Substitutions in a minibinder against an Escherichia coli 3'-5' exonuclease

The starting design is a 64-residue minibinder that lays two helices against a 3'-5' exonuclease from Escherichia coli. All structures and binding effects described here come from computation, and none is measured.

Target sequence: SIKVNGHHEITSTSRTCDHLMIDLETMGKNPDAPIISIGAIFFDPQTGDMGPEFSKTIDLETAGGVIDRDTIKWWLKQSREAQSSIMTDEIPLDDALLQLREFIDENSGEFFVHVWGNGANFDNTILRRSYERQGIPCPWRY

Starting design: MEDMSREEALEYSRAAVEKAANYVARKIKEAASSSDPEEGRRSVERAFRALRKEIEKAEEILNQ

Folding the sequences together gives this model.
């Protein structure tokens, strides 16, 4: 975060985490896939230092989107630990999307961030589509 | 990543404010029919915070 006494010339950009790594778990591999887990972590791409971290599991009943049958089969084959990880402490999708916005706003000095992901544009696309389905402004530009 | 022009940033903010305002309206409507008034209030408050943030972002751009 930024600014009060002692913060005047310190910009959120000098030590701001402007780069965000996104890692989603989904019930599909299409652009409108339902999100079942959101992981996000700020990092410094020059040093590799990790910053603040966000993690939420999504109640699939609220996720919307288009499920892929092959992805369901894949999840059924995963370990109990992996299956349990996406079914513990779920919250509604809209709450998670609002919390992610606040997480980004709290830790970035910019009204957008540079988003990275495994299969970068794919995770960004899925997350943007989820924001659009919920009618919540997406916190990054593209 | 390319820098946005002032014009592009303002259009993005216009759309974001519109979306946030519509979301607020939807949450107010849901709260009016909610069987849990306290959860309805909290939901609307979260929506208000999102709209306020979009307004702040727009003001920041306009003051550049």
């Amino acid at each position: 975060s930024i600014k009060v006494n002692g913060h005047h010339e310190i910009t959120s950009t000098s030590r701001t985490c402007d780069h965000l790594m996104i890692d989603l778990e989904t019930m599909g591999k299409n652009p409108d896939a339902p999100i079942i887990s959101i992981g996000a972590i700020f990092f410094d791409p020059q040093t590799g230092d990790m910053g603040p971290e966000f993690s939420k599991t999504i109640d699939l009943e609220t996720a919307g989107g288009v499920i892929d049958r092959d992805t369901i089969k894949w999840w059924l084959k995963q370990s109990r630990e992996a299956q349990s990880s996406i079914m513990t402490d779920e919250i509604p999708l809209d709450d998670a999307l609002l919390q992610l916005r606040e997480f980004i706003d709290e830790n970035s000095g910019e009204f957008f961030v540079h988003v990275w992901g495994n299969g970068a544009n794919f995770d960004n696309t899925i997350l943007r589509r989820s924001y659009e389905r919920q009618g919540i402004p997406c916190p990054w530009r593209y | 990543m390319e820098d946005m022009s002032r014009e592009e940033a303002l259009e993005y903010s216009r759309a974001a404010v519109e979306k946030a305002a519509n979301y607020v309206a939807r949450k107010i409507k849901e709260a009016a029919s909610s069987s849990d008034p306290e959860e309805g209030r909290r939901s609307v408050e979260r929506a208000f915070r999102a709209l306020r943030k979009e307004i702040e972002k727009a003001e920041e751009i306009l003051n550049q």

Binder helix 1 follows the target loop from G135 to R141, with A16, K19 and A20 gathered around the target's P137. Further along, the binder's Y23 and K27 reach the target's D94. Helix 2 faces a charged target helix, pairing binder R46, R49, E54 and K57 with target D95, E102, R101 and D105, respectively, and ends beside the target's F111. Each candidate is made from, and compared with, the best design so far, called the reference. Substitutions always refer to the binder.

The first candidate, K27A, removes the helix 1 lysine that forms a salt bridge with the target's D94. Against the target, it is predicted to perform far worse than the reference. The variant cannot be placed on the target with confidence, so its contacts are unknown. The charge pair may help to locate this early design, and the lysine is retained.

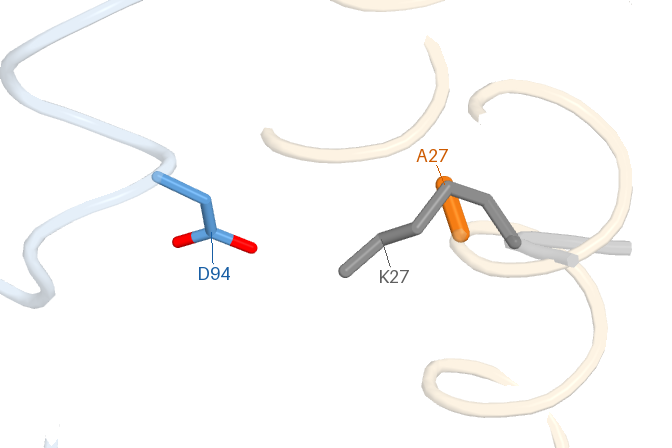
K27A beside the target's D94, with the old side chain in gray, the new one in orange and target residues in blue. The close-ups each come from a single predicted structure, whose polar contacts are dashed; the text follows the consensus of the predictions, so the two can differ.

K19M replaces a helix 1 lysine that rests against the target's P137. Judged against the reference, the variant's predicted hold is firmer. The methionine extends the contact across the target's G135, I136 and P137, and a flexible, uncharged chain probably suits this largely nonpolar stretch better than one ending in a charge. K19M becomes the reference.

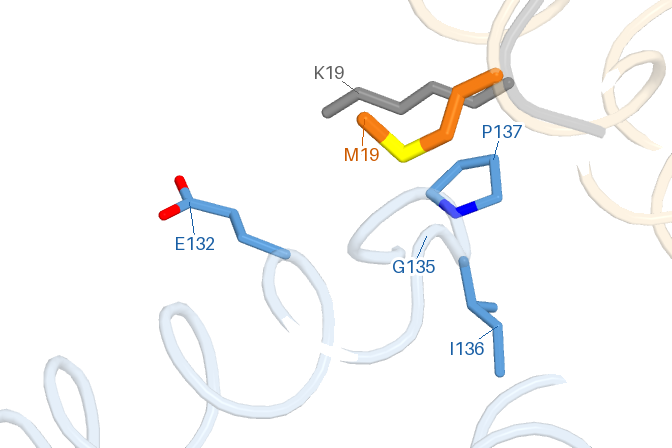
K19M with the target's E132, G135, I136 and P137.

K57F changes a helix 2 lysine that lies against the target's F111 and close to the like charge of its R101. Of the two, reference and variant, neither is predicted to be the better binder. The binder settles in a different position, where the phenylalanine finds no lasting partner. Any relief of charge repulsion may be offset by the lost packing, and the reference stands.

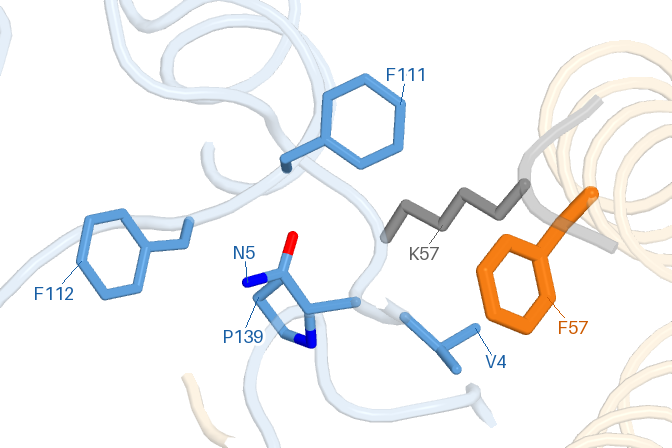
K57F with the target's V4, N5, F111, F112 and P139.

A16N enlarges a helix 1 alanine that also touches the target's P137. Carrying A16N, the binder is expected to attach more firmly. The asparagine keeps the proline contact and shows no new hydrogen bond. Elsewhere, the binder's Y23 gains packing against the target's D94, while its M1 leaves the target's H114. A closer fit around the proline is possible, but the contacts offer no clear explanation. A16N is carried forward with K19M.

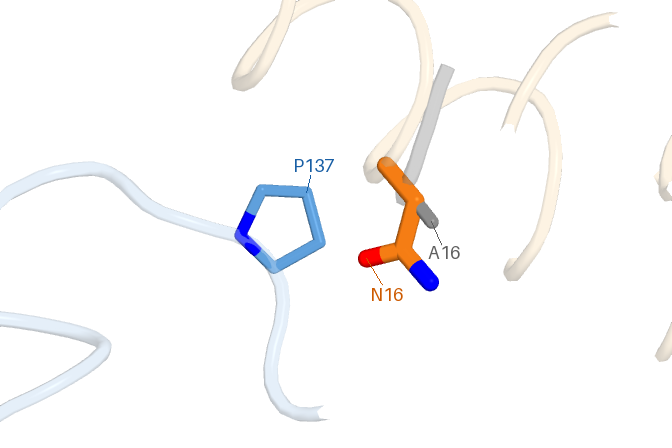
A16N next to the target's P137.

A50V/E60F alters two sites on helix 2, where A50 makes a backbone hydrogen bond to the target's R101 and E60 has no regular partner. For this variant, the modelled interface binds better. The valine fits against the target's R101 and P137, and the phenylalanine meets its F111 and F112. The binder's E56 and K57 also gain contacts with this aromatic pair, and its Y12 gains a hydrogen bond to the target's R128, while its Y23 lets go of the target's D94. Added nonpolar burial is the likely benefit, although neither substitution can be credited alone. Both enter the reference.

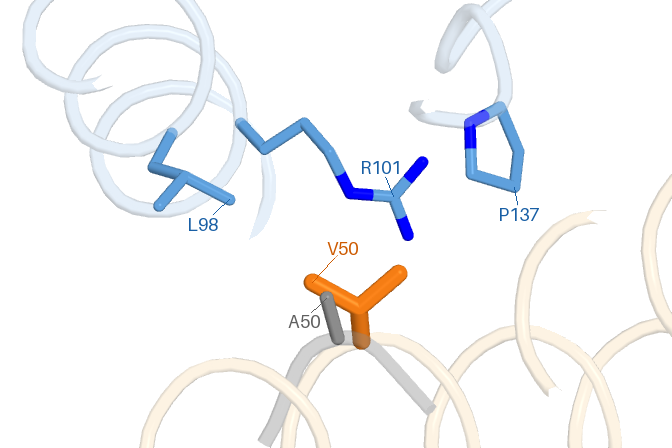
A50V with the target's L98, R101 and P137.

Consider S43V, at a helix 2 serine that makes no sustained contact with the target. Relative to the reference, the predicted affinity is lowered. The valine does not engage the target either, and the binder's R46 gains a salt bridge to the target's D95, so the contacts do not account for the decline. Valine's modest helix propensity could play a part. The serine stays.

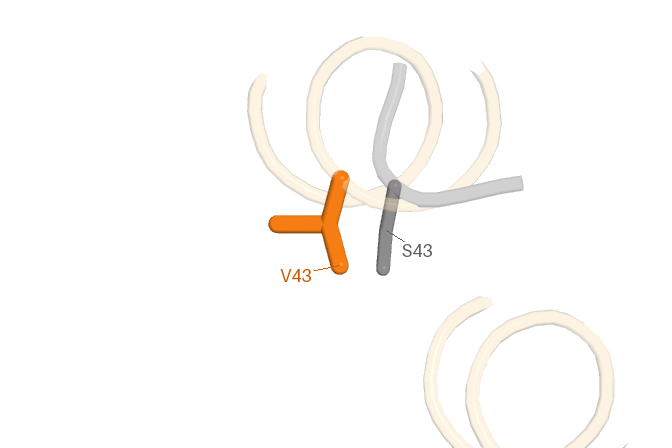
S43V, with no target residue near enough to be drawn.

K57F is now tried in the current reference, where the lysine, still near the target's R101, lies against its F111 and F112 and hydrogen bonds to the backbone of its P139. The variant is predicted to perform worse than the reference. The ring contacts the target's F111, F112 and R141 but cannot make the hydrogen bond, and the binder's I61 loses touch with the target's F112. With the binder's F60 now nearby, another bulky ring may crowd the patch, which would explain why the same substitution was neutral earlier. It is not kept.

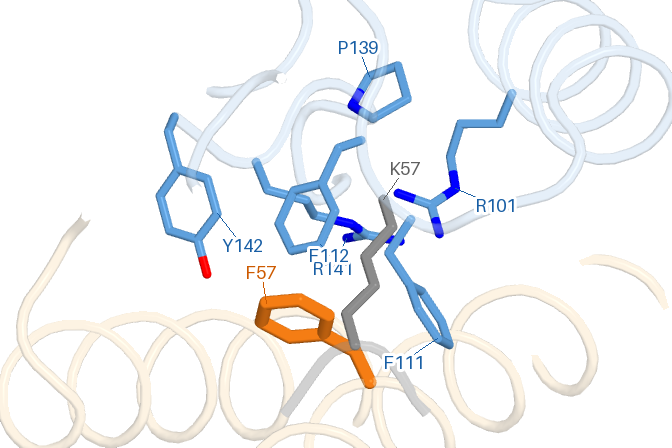
K57F with the target's R101, F111, F112, P139, R141 and Y142.

Y23F removes the hydroxyl from a helix 1 tyrosine nestled against the target's L98 and I136. The variant's computed hold is neither firmer nor looser than that of the reference. Phenylalanine keeps both contacts, suggesting that the ring suffices now that the hydrogen bond to the target's D94 has gone. The reference is unchanged.

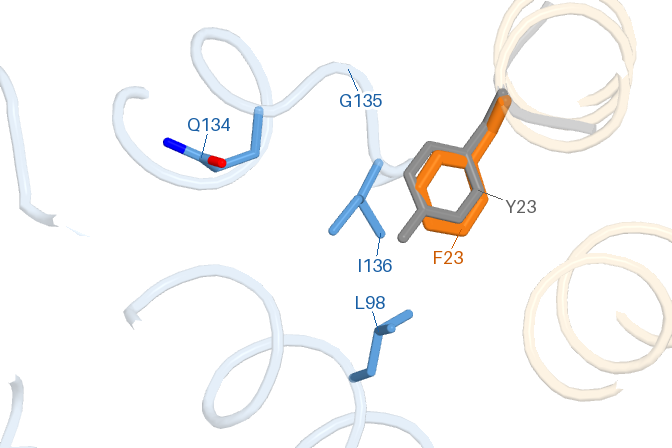
Y23F with the target's L98, Q134, G135 and I136.

Y12F makes the same change near the start of helix 1, where the tyrosine hydrogen bonds to the target's R128 and W140 backbone and leans on its R141 and Y142. Neither reference nor variant emerges as the better predicted binder. Only the contact with the target's R141 survives, so the hydrogen bonds appear to contribute little, perhaps because water can replace them. The reference keeps its tyrosine.

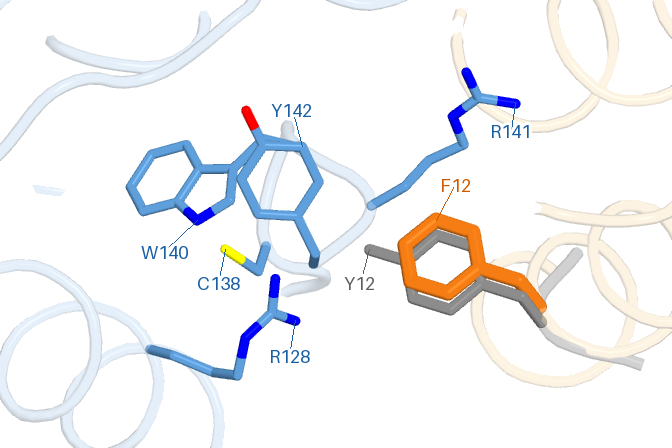
Y12F with the target's R128, C138, W140, R141 and Y142.

A9D puts a negative charge on helix 1, at an alanine that just grazes the target's R141. Carrying A9D, the binder is expected to attach with about equal firmness. The aspartate does form a salt bridge with that arginine, but such a pair at the rim of an interface may barely repay the cost of shedding water. It is not adopted.

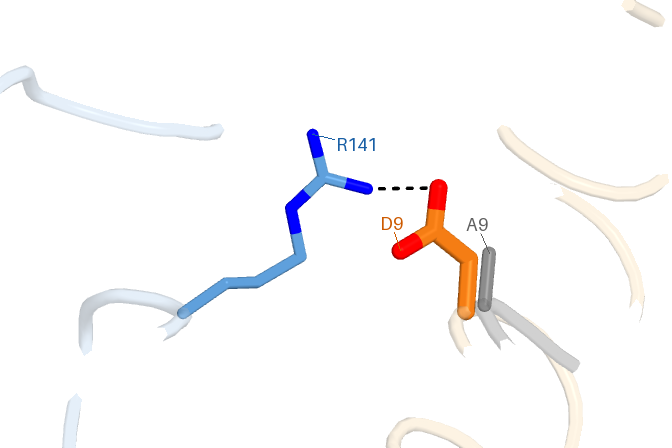
A9D beside the target's R141.

Y12V replaces the tyrosine that spans the target's R128, W140, R141 and Y142 with a short, branched side chain. The modelled interface binds no differently. Valine makes no persistent contact with the target, which suggests that the ring is as dispensable as its hydroxyl. The reference again stands.

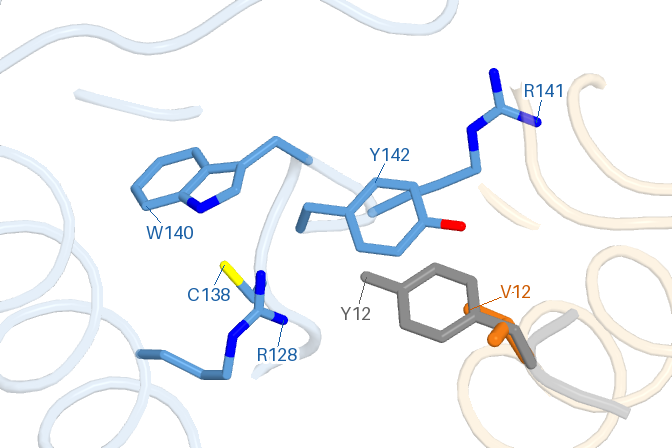
Y12V with the target's R128, C138, W140, R141 and Y142.

Consider G40A/S43V, at two helix 2 positions that do not regularly touch the target. Relative to the reference, the computed affinity is lowered. Neither new side chain engages the target, and the salt bridge between binder R46 and target D95 reappears. The result resembles that of S43V alone, so the valine is the likelier cause, though the contacts again give no reason. Neither substitution is kept.

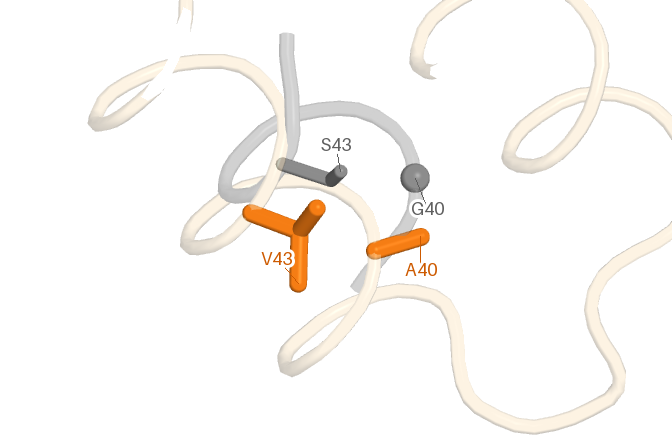
G40A/S43V, with no target residue within drawing range.

V50F enlarges the helix 2 valine seated against the target's R101 and P137. Against the target, this candidate is predicted to perform worse than the reference. The ring additionally reaches the target's L98 and I136, but the binder is displaced, and its M4 moves from the target's R141 to F111 and F112. The site probably has room for alanine or valine but cannot take a ring without disturbing the fit. Valine remains.

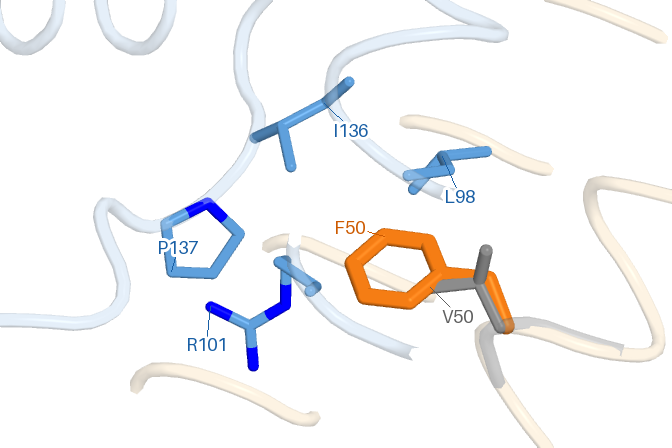
V50F with the target's L98, R101, I136 and P137, the old binder being superimposed on the new pose.

K57I puts an aliphatic side chain in place of the lysine that contacts the target's F111, F112 and P139 backbone, near its R101. Judged against the reference, the predicted hold is about the same. Isoleucine preserves the aromatic contacts and gives up both the hydrogen bond and the like-charge pairing, while the binder's K53 gains a salt bridge to the target's D105. The lost hydrogen bond alone therefore seems unlikely to explain the second K57F result, leaving bulk as the more plausible cause. The reference retains K57.

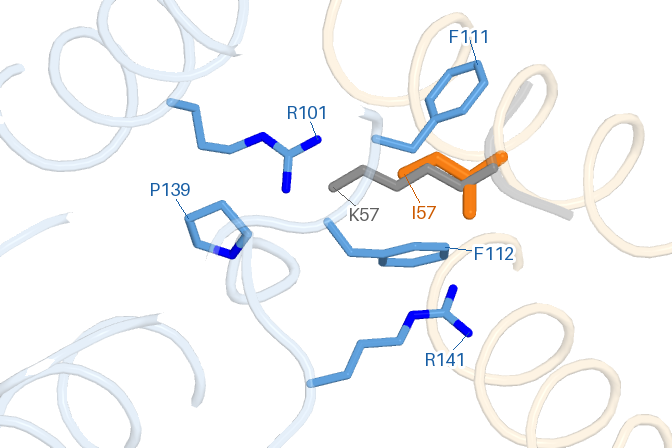
K57I with the target's R101, F111, F112, P139 and R141.

R26Q shortens and neutralizes a helix 1 arginine that hydrogen bonds to the backbone of the target's Q134. In the prediction, neither design is the better binder. Glutamine does not hold on to the target, so this peripheral bond is apparently worth little. The substitution is not carried forward.

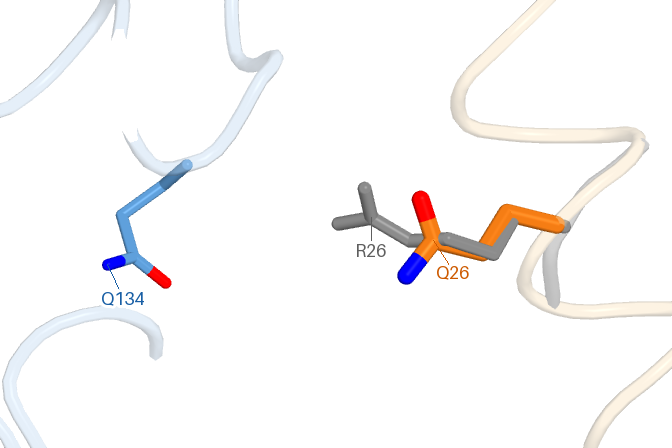
R26Q near the target's Q134.

E54T replaces the helix 2 glutamate that forms a salt bridge with the target's R101 and lies against its P137. Carrying E54T, the binder is expected to attach less firmly. Threonine only brushes those residues and offers no countercharge. Unlike the pair formed by A9D, this salt bridge lies amid the main packing contacts, which may explain why it matters. The glutamate stays.

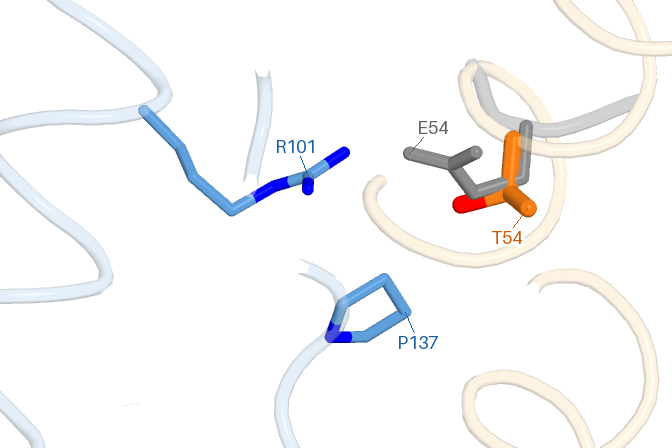
E54T with the target's R101 and P137.

M19F puts a ring in place of the helix 1 methionine covering the target's G135, I136 and P137. For this variant, the modelled interface binds far worse. Phenylalanine touches the same residues and adds the target's L98, but the binder is repositioned, its M4 again leaving the target's R141 for F111. Taken with K19M, this suggests that the site favors a nonpolar chain slender enough to follow the loop. Methionine is retained.

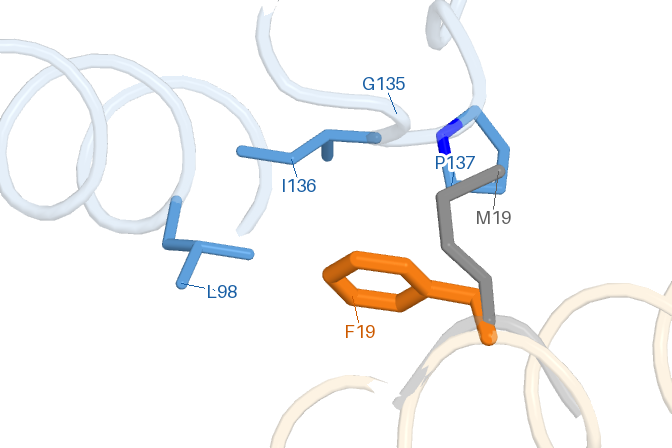
M19F with the target's L98, G135, I136 and P137, the old binder being overlaid on the new pose.

Consider Y12Q, a flexible polar replacement for the tyrosine that contacts the target's R128, W140, R141 and Y142. Relative to the reference, the predicted affinity is neither raised nor lowered. Glutamine only skims the target's R128, R141 and Y142. Like Y12F and Y12V, it indicates that this well-connected position carries little of the binding, and the reference is unchanged.

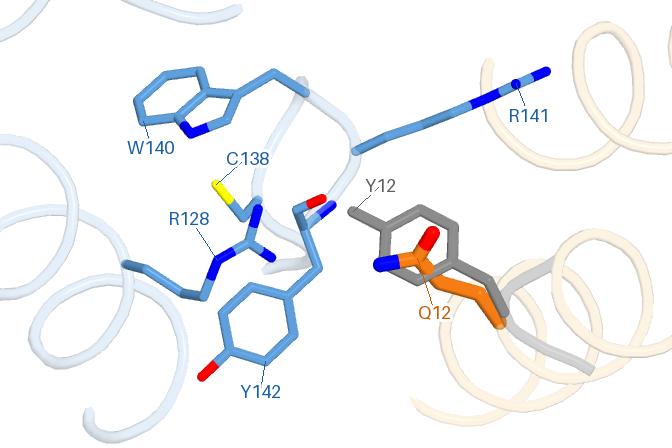
Y12Q with the target's R128, C138, W140, R141 and Y142.

The best design overall is A16N/K19M/A50V/E60F. It is predicted to bind far better than the starting design, and its interface is modelled with confidence.

Final design: MEDMSREEALEYSRANVEMAANYVARKIKEAASSSDPEEGRRSVERAFRVLRKEIEKAEFILNQ

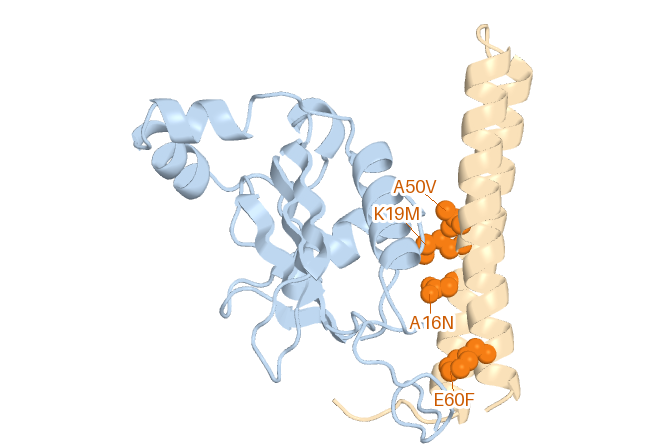
The final complex, with the target in pale blue, the binder in pale orange and side chains that differ from the start as orange spheres.

On this target, the predictions favor close, moderately sized packing around I136 and P137. The binder supplies it with asparagine at 16, flexible methionine at 19 and valine at 50, while either tyrosine or phenylalanine at 23 covers the target's L98 and I136. Phenylalanine at binder position 60, tested only together with V50, meets the target's F111 and F112, where lysine or isoleucine serves at binder position 57. The favored charges are glutamate at binder position 54, opposite the target's R101, and, more tentatively, lysine at 27, whose removal was very costly at the start although its bridge to the target's D94 is absent from the final model.

Binder positions 9, 12 and 26 tolerate the changes tried, and polar bonds gained or lost there leave predicted binding about the same. The predictions disfavor phenylalanine at 19 and 50, and at 57 in the design carrying V50 and F60, as well as threonine at 54 and valine at 43. Around the target's P137, they favor a side chain that fits the available space over a larger one that touches more but displaces the binder.